The target is N-alpha-acetyltransferase 40 from an uncultured bacterium, possibly a single domain of it.

Target sequence: MDLITVRNSTESDYQYCYRITKINMFSYFTKYWWGWKSGCFRWDFVPEETYIILKNNRRIGFYTLIEKPDFFYINNIQITPPMIGKWIGSYIMKIIEKVAFESKIDSIRLEVFKENPAKKLYDRFNYETIEDKWKSVIMEKKII

Starting antibody Fv, numbered sequentially along VH and VL: VH: QVQLQQSGPELEKPGASVKISCKASGYTSTNILMNWVKQSHGKSLEWIGLIKPYDGKTSYNQKFRGKATLTVDKSSSTAYMDLLSLTSEDSAVYFCARTNGAKPTKVYWGSGTPVTVSS VL: DIELTQSPAIMSASPGEKVTMTCSASSSVYLLHWYQQKSGTSPKRWIYDASILESGVPGRFSGSGSGNSYSLTISSVEAEDDATYYCQQVGRGTSTFGSGTKVEIK

Every structure and binding outcome here is computed, not measured.

The first step changes VH threonine 30 to isoleucine and VH proline 53 to threonine. Thr30 only grazes the target's Glu67, Lys68 and Pro69, and Pro53 makes no steady contact. After these substitutions, the binder is predicted to gain affinity, and it becomes the parent. Ile30 packs against target Pro69 and hydrogen-bonds to Glu67 through its backbone. Its larger nonpolar side chain plausibly suits the proline ring, though Thr53 may contribute indirectly.

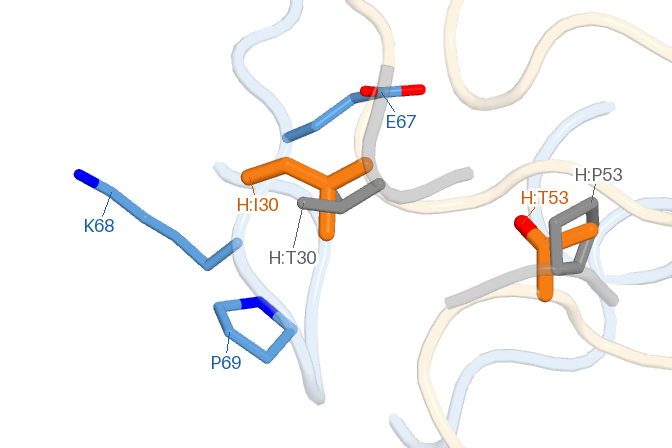
VH threonine 30 to isoleucine and proline 53 to threonine near target Glu67, Lys68 and Pro69, with old side chains gray, new ones orange and target residues blue. Here and below, any dashes link polar atoms that lie close in one sampled model; the discussion ignores those that don't recur across predictions.

Step 2 changes VH glycine 101 to serine and VL tyrosine 30 to histidine. The glycine's backbone bonds to target Ser103, while the tyrosine lies against target Lys98 and Phe101. With both applied, binding should weaken sharply. No reliable complex emerges, so neither substitution can be singled out.

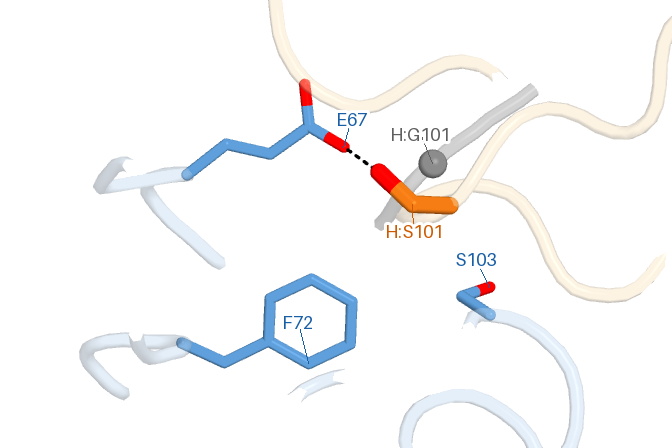
VH glycine 101 to serine, with target Glu67, Phe72 and Ser103.

Step 3 combines VH tyrosine 54 to leucine, VH glycine 101 to serine and VL aspartate 49 to glutamate. The original residues meet target Pro69, Ser103 and Lys98, respectively. This variant loses much of its predicted affinity. Glu49 keeps the salt bridge to Lys98, but Leu54 and Ser101 now touch target Glu67 and the binder shifts. Serine's second appearance in a large loss suggests that this CDR-H3 position prefers glycine's small size or flexibility.

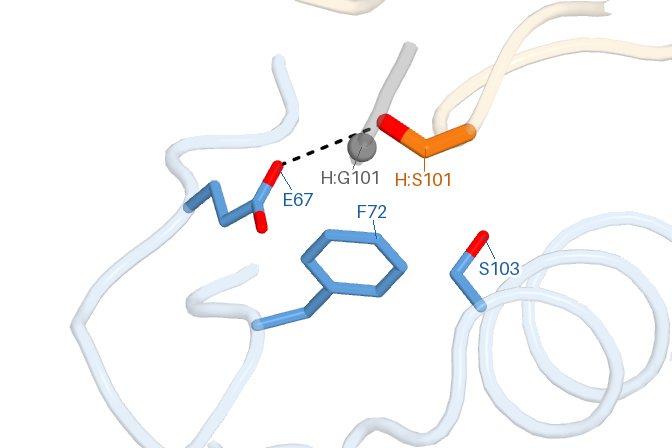
VH glycine 101 to serine beside target Glu67, Phe72 and Ser103.

Step 4 changes VH leucine 33, which rests against target Ser103 and Lys104, to isoleucine, and VH threonine 99, which has no steady contact, to leucine. Carrying these, the binder is predicted to be badly impaired. Ile33 retains Ser103 but loses Lys104, and Leu99 merely brushes target Glu102. Side-chain shape may matter at VH 33, although Leu99 could also be responsible.

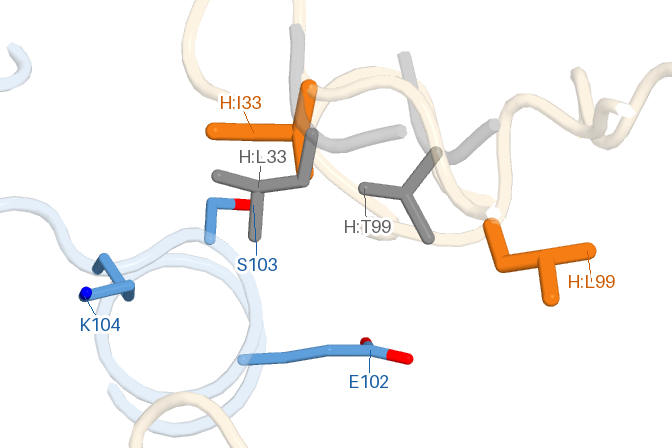
VH leucine 33 to isoleucine and threonine 99 to leucine, with target Glu102, Ser103 and Lys104.

Step 5 pairs VH threonine 99 to methionine with VL glycine 91 to tyrosine, replacing a CDR-L3 residue whose backbone bonds to target Lys104. In this variant, the modelled interaction is weaker than in the parent. Tyr91 packs on target Phe101, but the Lys104 bond disappears and Met99 hardly reaches the target. The aromatic contact may be poor compensation for that backbone bond.

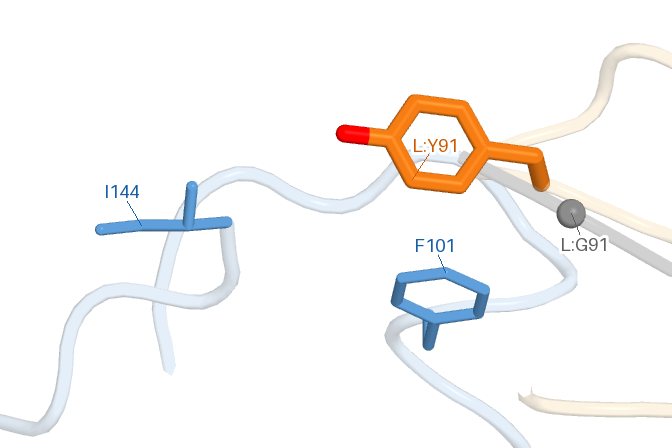
VL glycine 91 to tyrosine, with target Phe101 and Ile144.

Step 6 changes VH lysine 106 to tyrosine and VL tyrosine 48 to arginine. The lysine grazes target Asn8, and the framework tyrosine skims target Lys98, Val99 and Glu102. Afterwards, the binder is expected to show lower affinity. Both new residues remain marginal, while VH Ala102 loses its contacts with target Leu65 and Glu67. Arginine may sit poorly beside the nonpolar target residues Val6, Ile95 and Val99.

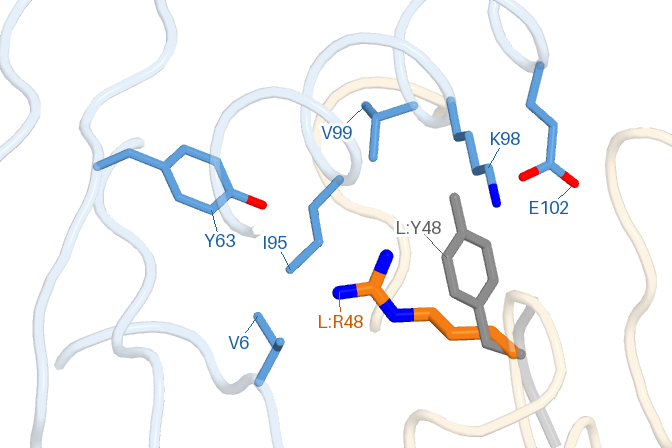
VL tyrosine 48 to arginine, with target Val6, Ile95, Lys98, Val99 and Glu102.

Step 7 changes VH lysine 106, beside target Asn8, to leucine and VL arginine 92 to isoleucine. The arginine packs on target Phe101 and makes a backbone bond to Lys104. When these are applied, binding should stay about the same, and the parent is retained. Ile92 preserves both contacts, which suggests that they do not need arginine's charge.

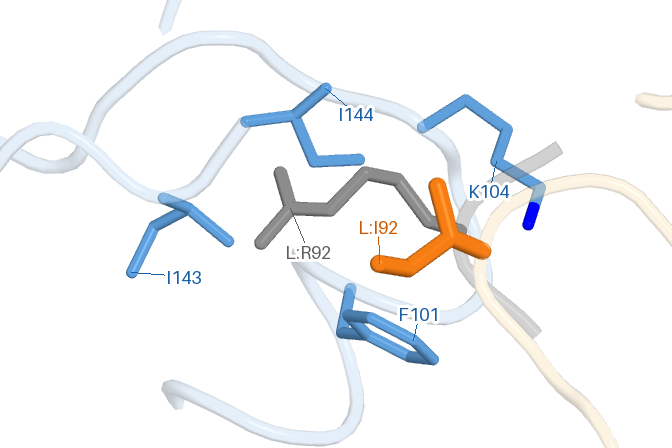
VL arginine 92 to isoleucine, with target Phe101, Lys104, Ile143 and Ile144.

Step 8 changes VH threonine 105 to aspartate, VL histidine 33 to lysine and VL arginine 92 to valine. In this parent, Thr105 lacks a steady contact, His33 hydrogen-bonds to target Glu102, and Arg92 meets target Phe101 and Lys104. The variant roughly keeps its predicted affinity and is not carried forward. Asp105 bonds to target Tyr51, Lys33 forms a salt bridge with Glu102, and Val92 preserves the arginine's contacts. The cost of stripping water from the new charges may cancel their benefit.

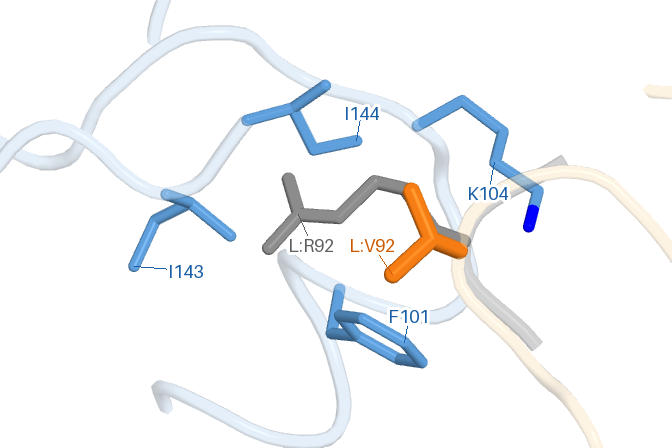
VL arginine 92 to valine, with target Phe101, Lys104, Ile143 and Ile144.

Step 9 changes VH isoleucine 32, which has no steady contact, to serine, and VH proline 104, which packs on target Tyr51, to alanine. Carrying both, the binder is predicted to be greatly impaired. Neither new residue engages the target, the pose shifts, and packing on target Pro69 and Phe72 is lost. Altered loop shape is a possible cause, but the contacts cannot say which substitution matters.

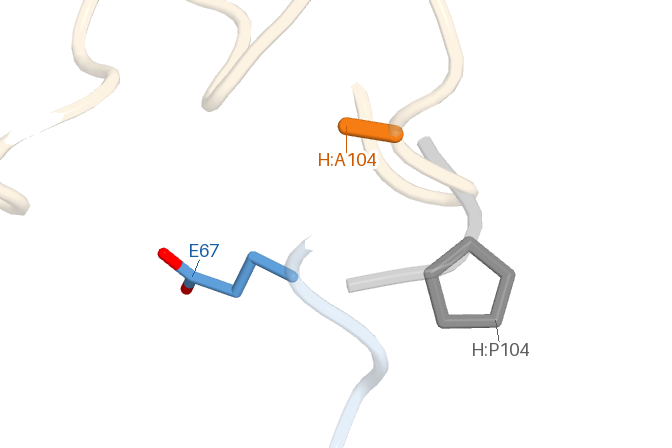
VH proline 104 to alanine, with target Glu67 and the old binder overlaid on the new pose.

Step 10 changes VH serine 29, hydrogen-bonded to target Glu67, to threonine, and VH proline 104, against target Tyr51, to asparagine. Here the computed interaction is far weaker than in the parent. There is no dependable pose to interpret, though a branched residue at 29 or a polar one at 104 could fit poorly.

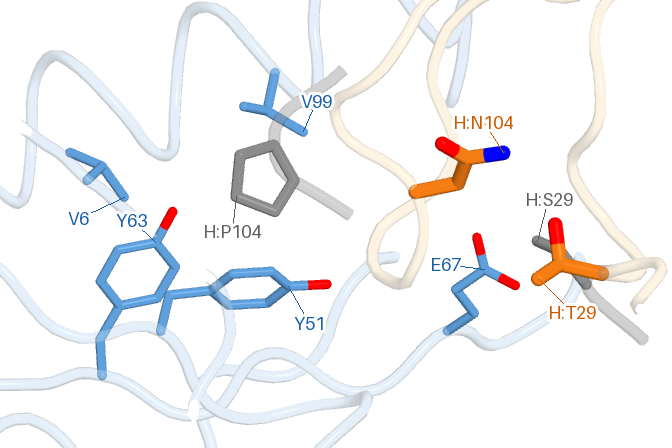
VH serine 29 to threonine and proline 104 to asparagine, overlaid on the parent's pose with target Val6, Tyr51, Glu67 and Val99.

Step 11 changes VH serine 29 to asparagine and VH leucine 33 to phenylalanine, altering partners of target Glu67 and of Ser103 and Lys104, respectively. After this, the binder is expected to show a large loss of affinity. Again the complex cannot be placed with confidence, and either larger side chain might crowd the interface.

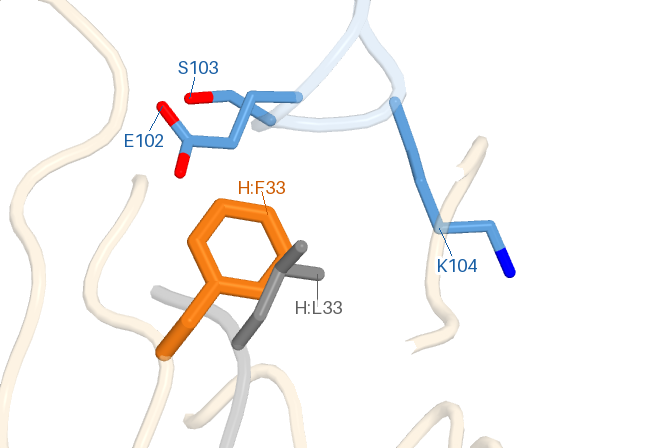
VH leucine 33 to phenylalanine, with target Glu102, Ser103 and Lys104.

Step 12 pairs VH leucine 33 to phenylalanine with VL arginine 92 to lysine, both at positions touching target Lys104. With these applied, binding should weaken greatly. No trustworthy pose results. Since VL 92 has tolerated less conservative replacements, the bulky Phe33 is the likelier cause.

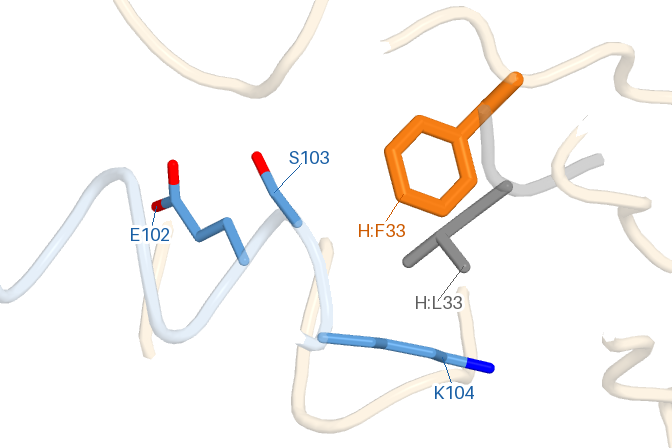
VH leucine 33 to phenylalanine beside target Glu102, Ser103 and Lys104.

Step 13 changes VL tyrosine 30, against target Lys98 and Phe101, to tryptophan, and VL isoleucine 52, against target Ile95, also to tryptophan. This variant loses a great deal of predicted affinity. Trp52 adds contacts with target Val6 and Tyr91, but Trp30 lets go of Lys98 and VH Pro104 leaves target Tyr51. The large rings may gain local contacts at the expense of the overall fit.

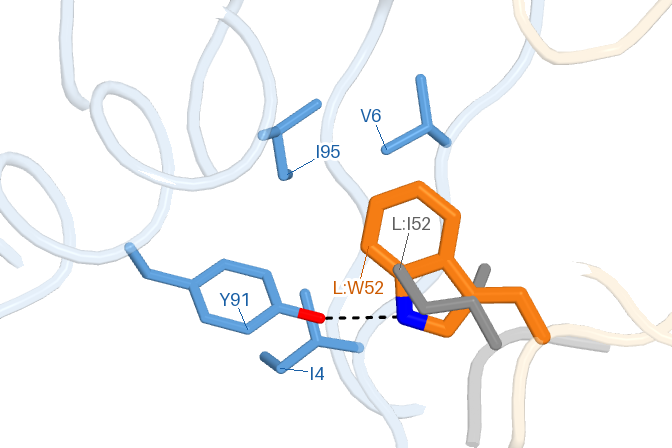
VL isoleucine 52 to tryptophan, with target Ile4, Val6, Tyr91 and Ile95.

Step 14 makes three VH substitutions: tyrosine 54 to lysine, lysine 106 to glutamine and valine 107 to threonine. Tyr54 packs on target Pro69, Lys106 grazes target Asn8, and Val107 has no steady contact. Carrying these, the binder is predicted to improve on the parent, and replaces it. Lys54 bonds to the Pro69 backbone and forms a salt bridge with target Asp70, while VH Thr105 gains packing on target Val6 and Tyr51. A positive charge plausibly suits this acidic loop, though the credit cannot be divided.

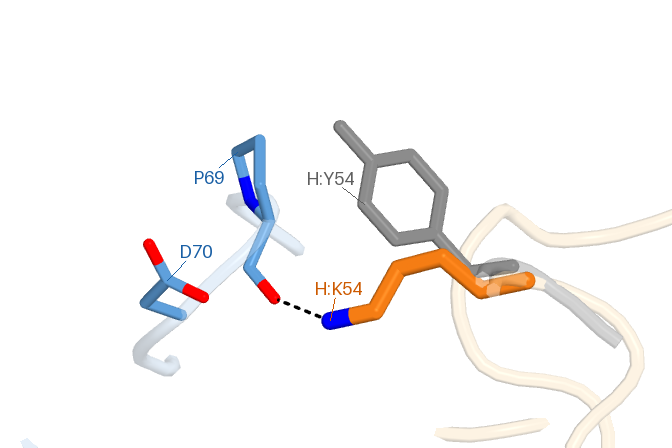
VH tyrosine 54 to lysine, with target Pro69 and Asp70.

Step 15 changes VH proline 104 to alanine and VH threonine 105 to isoleucine. The proline now packs on target Tyr51 and Val99, and the threonine touches target Val6, Arg7 and Tyr51 and bonds to Asn8. In this variant, modelled binding is about as strong as in the parent, which stays. Ala104 makes only glancing contacts, and Ile105 keeps Val6 and Tyr51 but loses Arg7 and Asn8. Proline therefore seems dispensable here.

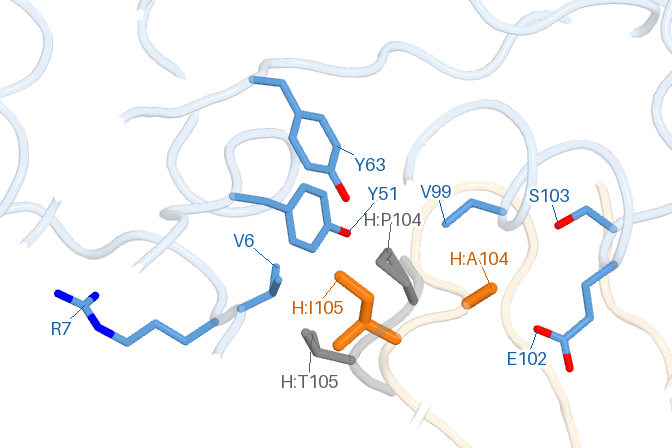
VH proline 104 to alanine and threonine 105 to isoleucine, with target Val6, Arg7, Tyr51 and Val99.

Step 16 changes VH glycine 101 to glutamine, VH proline 104 to valine and VL tyrosine 48 to leucine. The glycine bonds to target Ser103, the proline packs on target Tyr51 and Val99, and the tyrosine skims the helix bearing Val99. Afterwards, the binder is expected to show reduced affinity. Gln101 and Val104 both add contacts, but Leu48 loses touch and VH Ile30 gives up its bond to target Glu67. Filling the space beside glycine may displace neighboring loops.

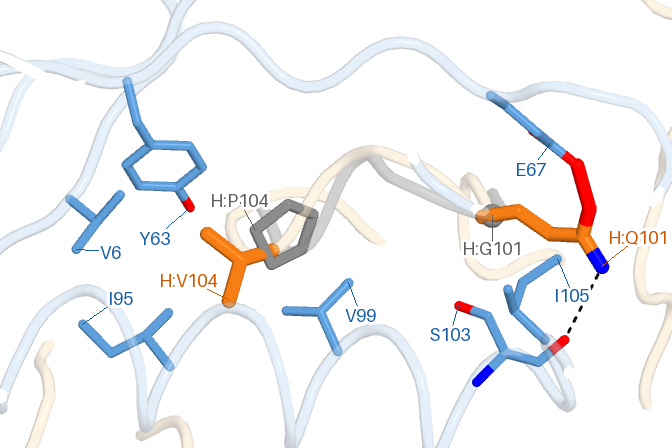
VH glycine 101 to glutamine and proline 104 to valine, with target Val6, Glu67, Ile95, Val99 and Ser103.

Step 17 changes VH isoleucine 32, still without steady contact, to alanine, and VH proline 104, against target Tyr51 and Val99, to alanine. When both are applied, binding should strengthen, and this design becomes the parent. Ala104 packs on Val99, Ala32 makes no steady contact, and the salt bridge from VH Lys54 to target Asp70 disappears, so contacts do not explain the gain. Comparison with step 9 hints that VH 32 prefers alanine to serine, but the parents differ too.

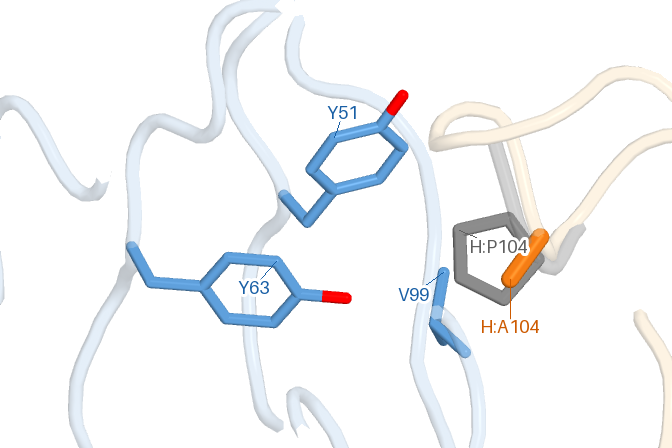
VH proline 104 to alanine, with target Tyr51, Tyr63 and Val99.

This design is the best overall and is predicted to bind far better than the start, with a confidently modelled interface. It carries the substitutions from steps 1, 14 and 17, all in VH.

Final sequence: VH: QVQLQQSGPELEKPGASVKISCKASGYTSINALMNWVKQSHGKSLEWIGLIKTKDGKTSYNQKFRGKATLTVDKSSSTAYMDLLSLTSEDSAVYFCARTNGAKATQTYWGSGTPVTVSS VL: DIELTQSPAIMSASPGEKVTMTCSASSSVYLLHWYQQKSGTSPKRWIYDASILESGVPGRFSGSGSGNSYSLTISSVEAEDDATYYCQQVGRGTSTFGSGTKVEIK

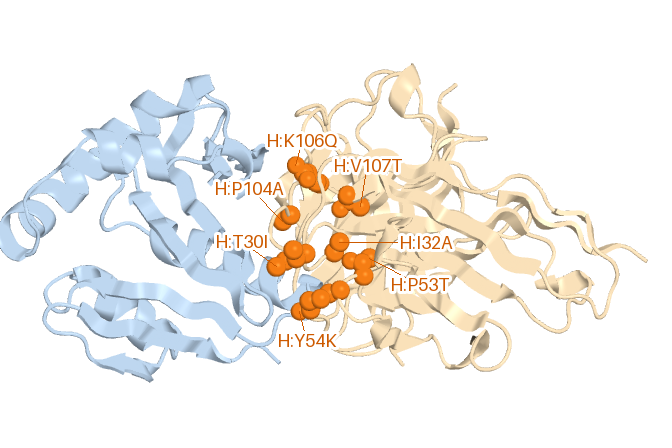
The final complex, with the target pale blue, the binder pale orange and side chains that differ from the start as orange spheres.

Around target Glu67 to Asp70, the predictions favor a small hydrogen-bonding serine at VH 29, a nonpolar isoleucine at VH 30 and a lysine at VH 54. Target Ser103 and Lys104 appear best met by VH Leu33 and the backbones of VH Gly101 and VL Gly91. In CDR-H3, the favored residues are alanines at VH 102 and 104, against target Phe72 and Val99 respectively, with neutral polar VH Thr105 and Gln106 bonding to target Asn8.

Along the target's helices, the modelled interface relies on aromatic VL Tyr30 against Lys98 and Phe101, acidic VL Asp49 against Lys98, a hydrogen-bond donor at VL 33 for Glu102, and aliphatic VL Ile52 against Tyr91 and Ile95. VL 92 and VH 105 seem more forgiving.

Although no substitution was tested alone, the predictions argue against replacing either glycine, VH Ser29, VH Leu33, VL Tyr30 or VL Tyr48, enlarging VH 99, or adding bulky rings merely to gain contacts.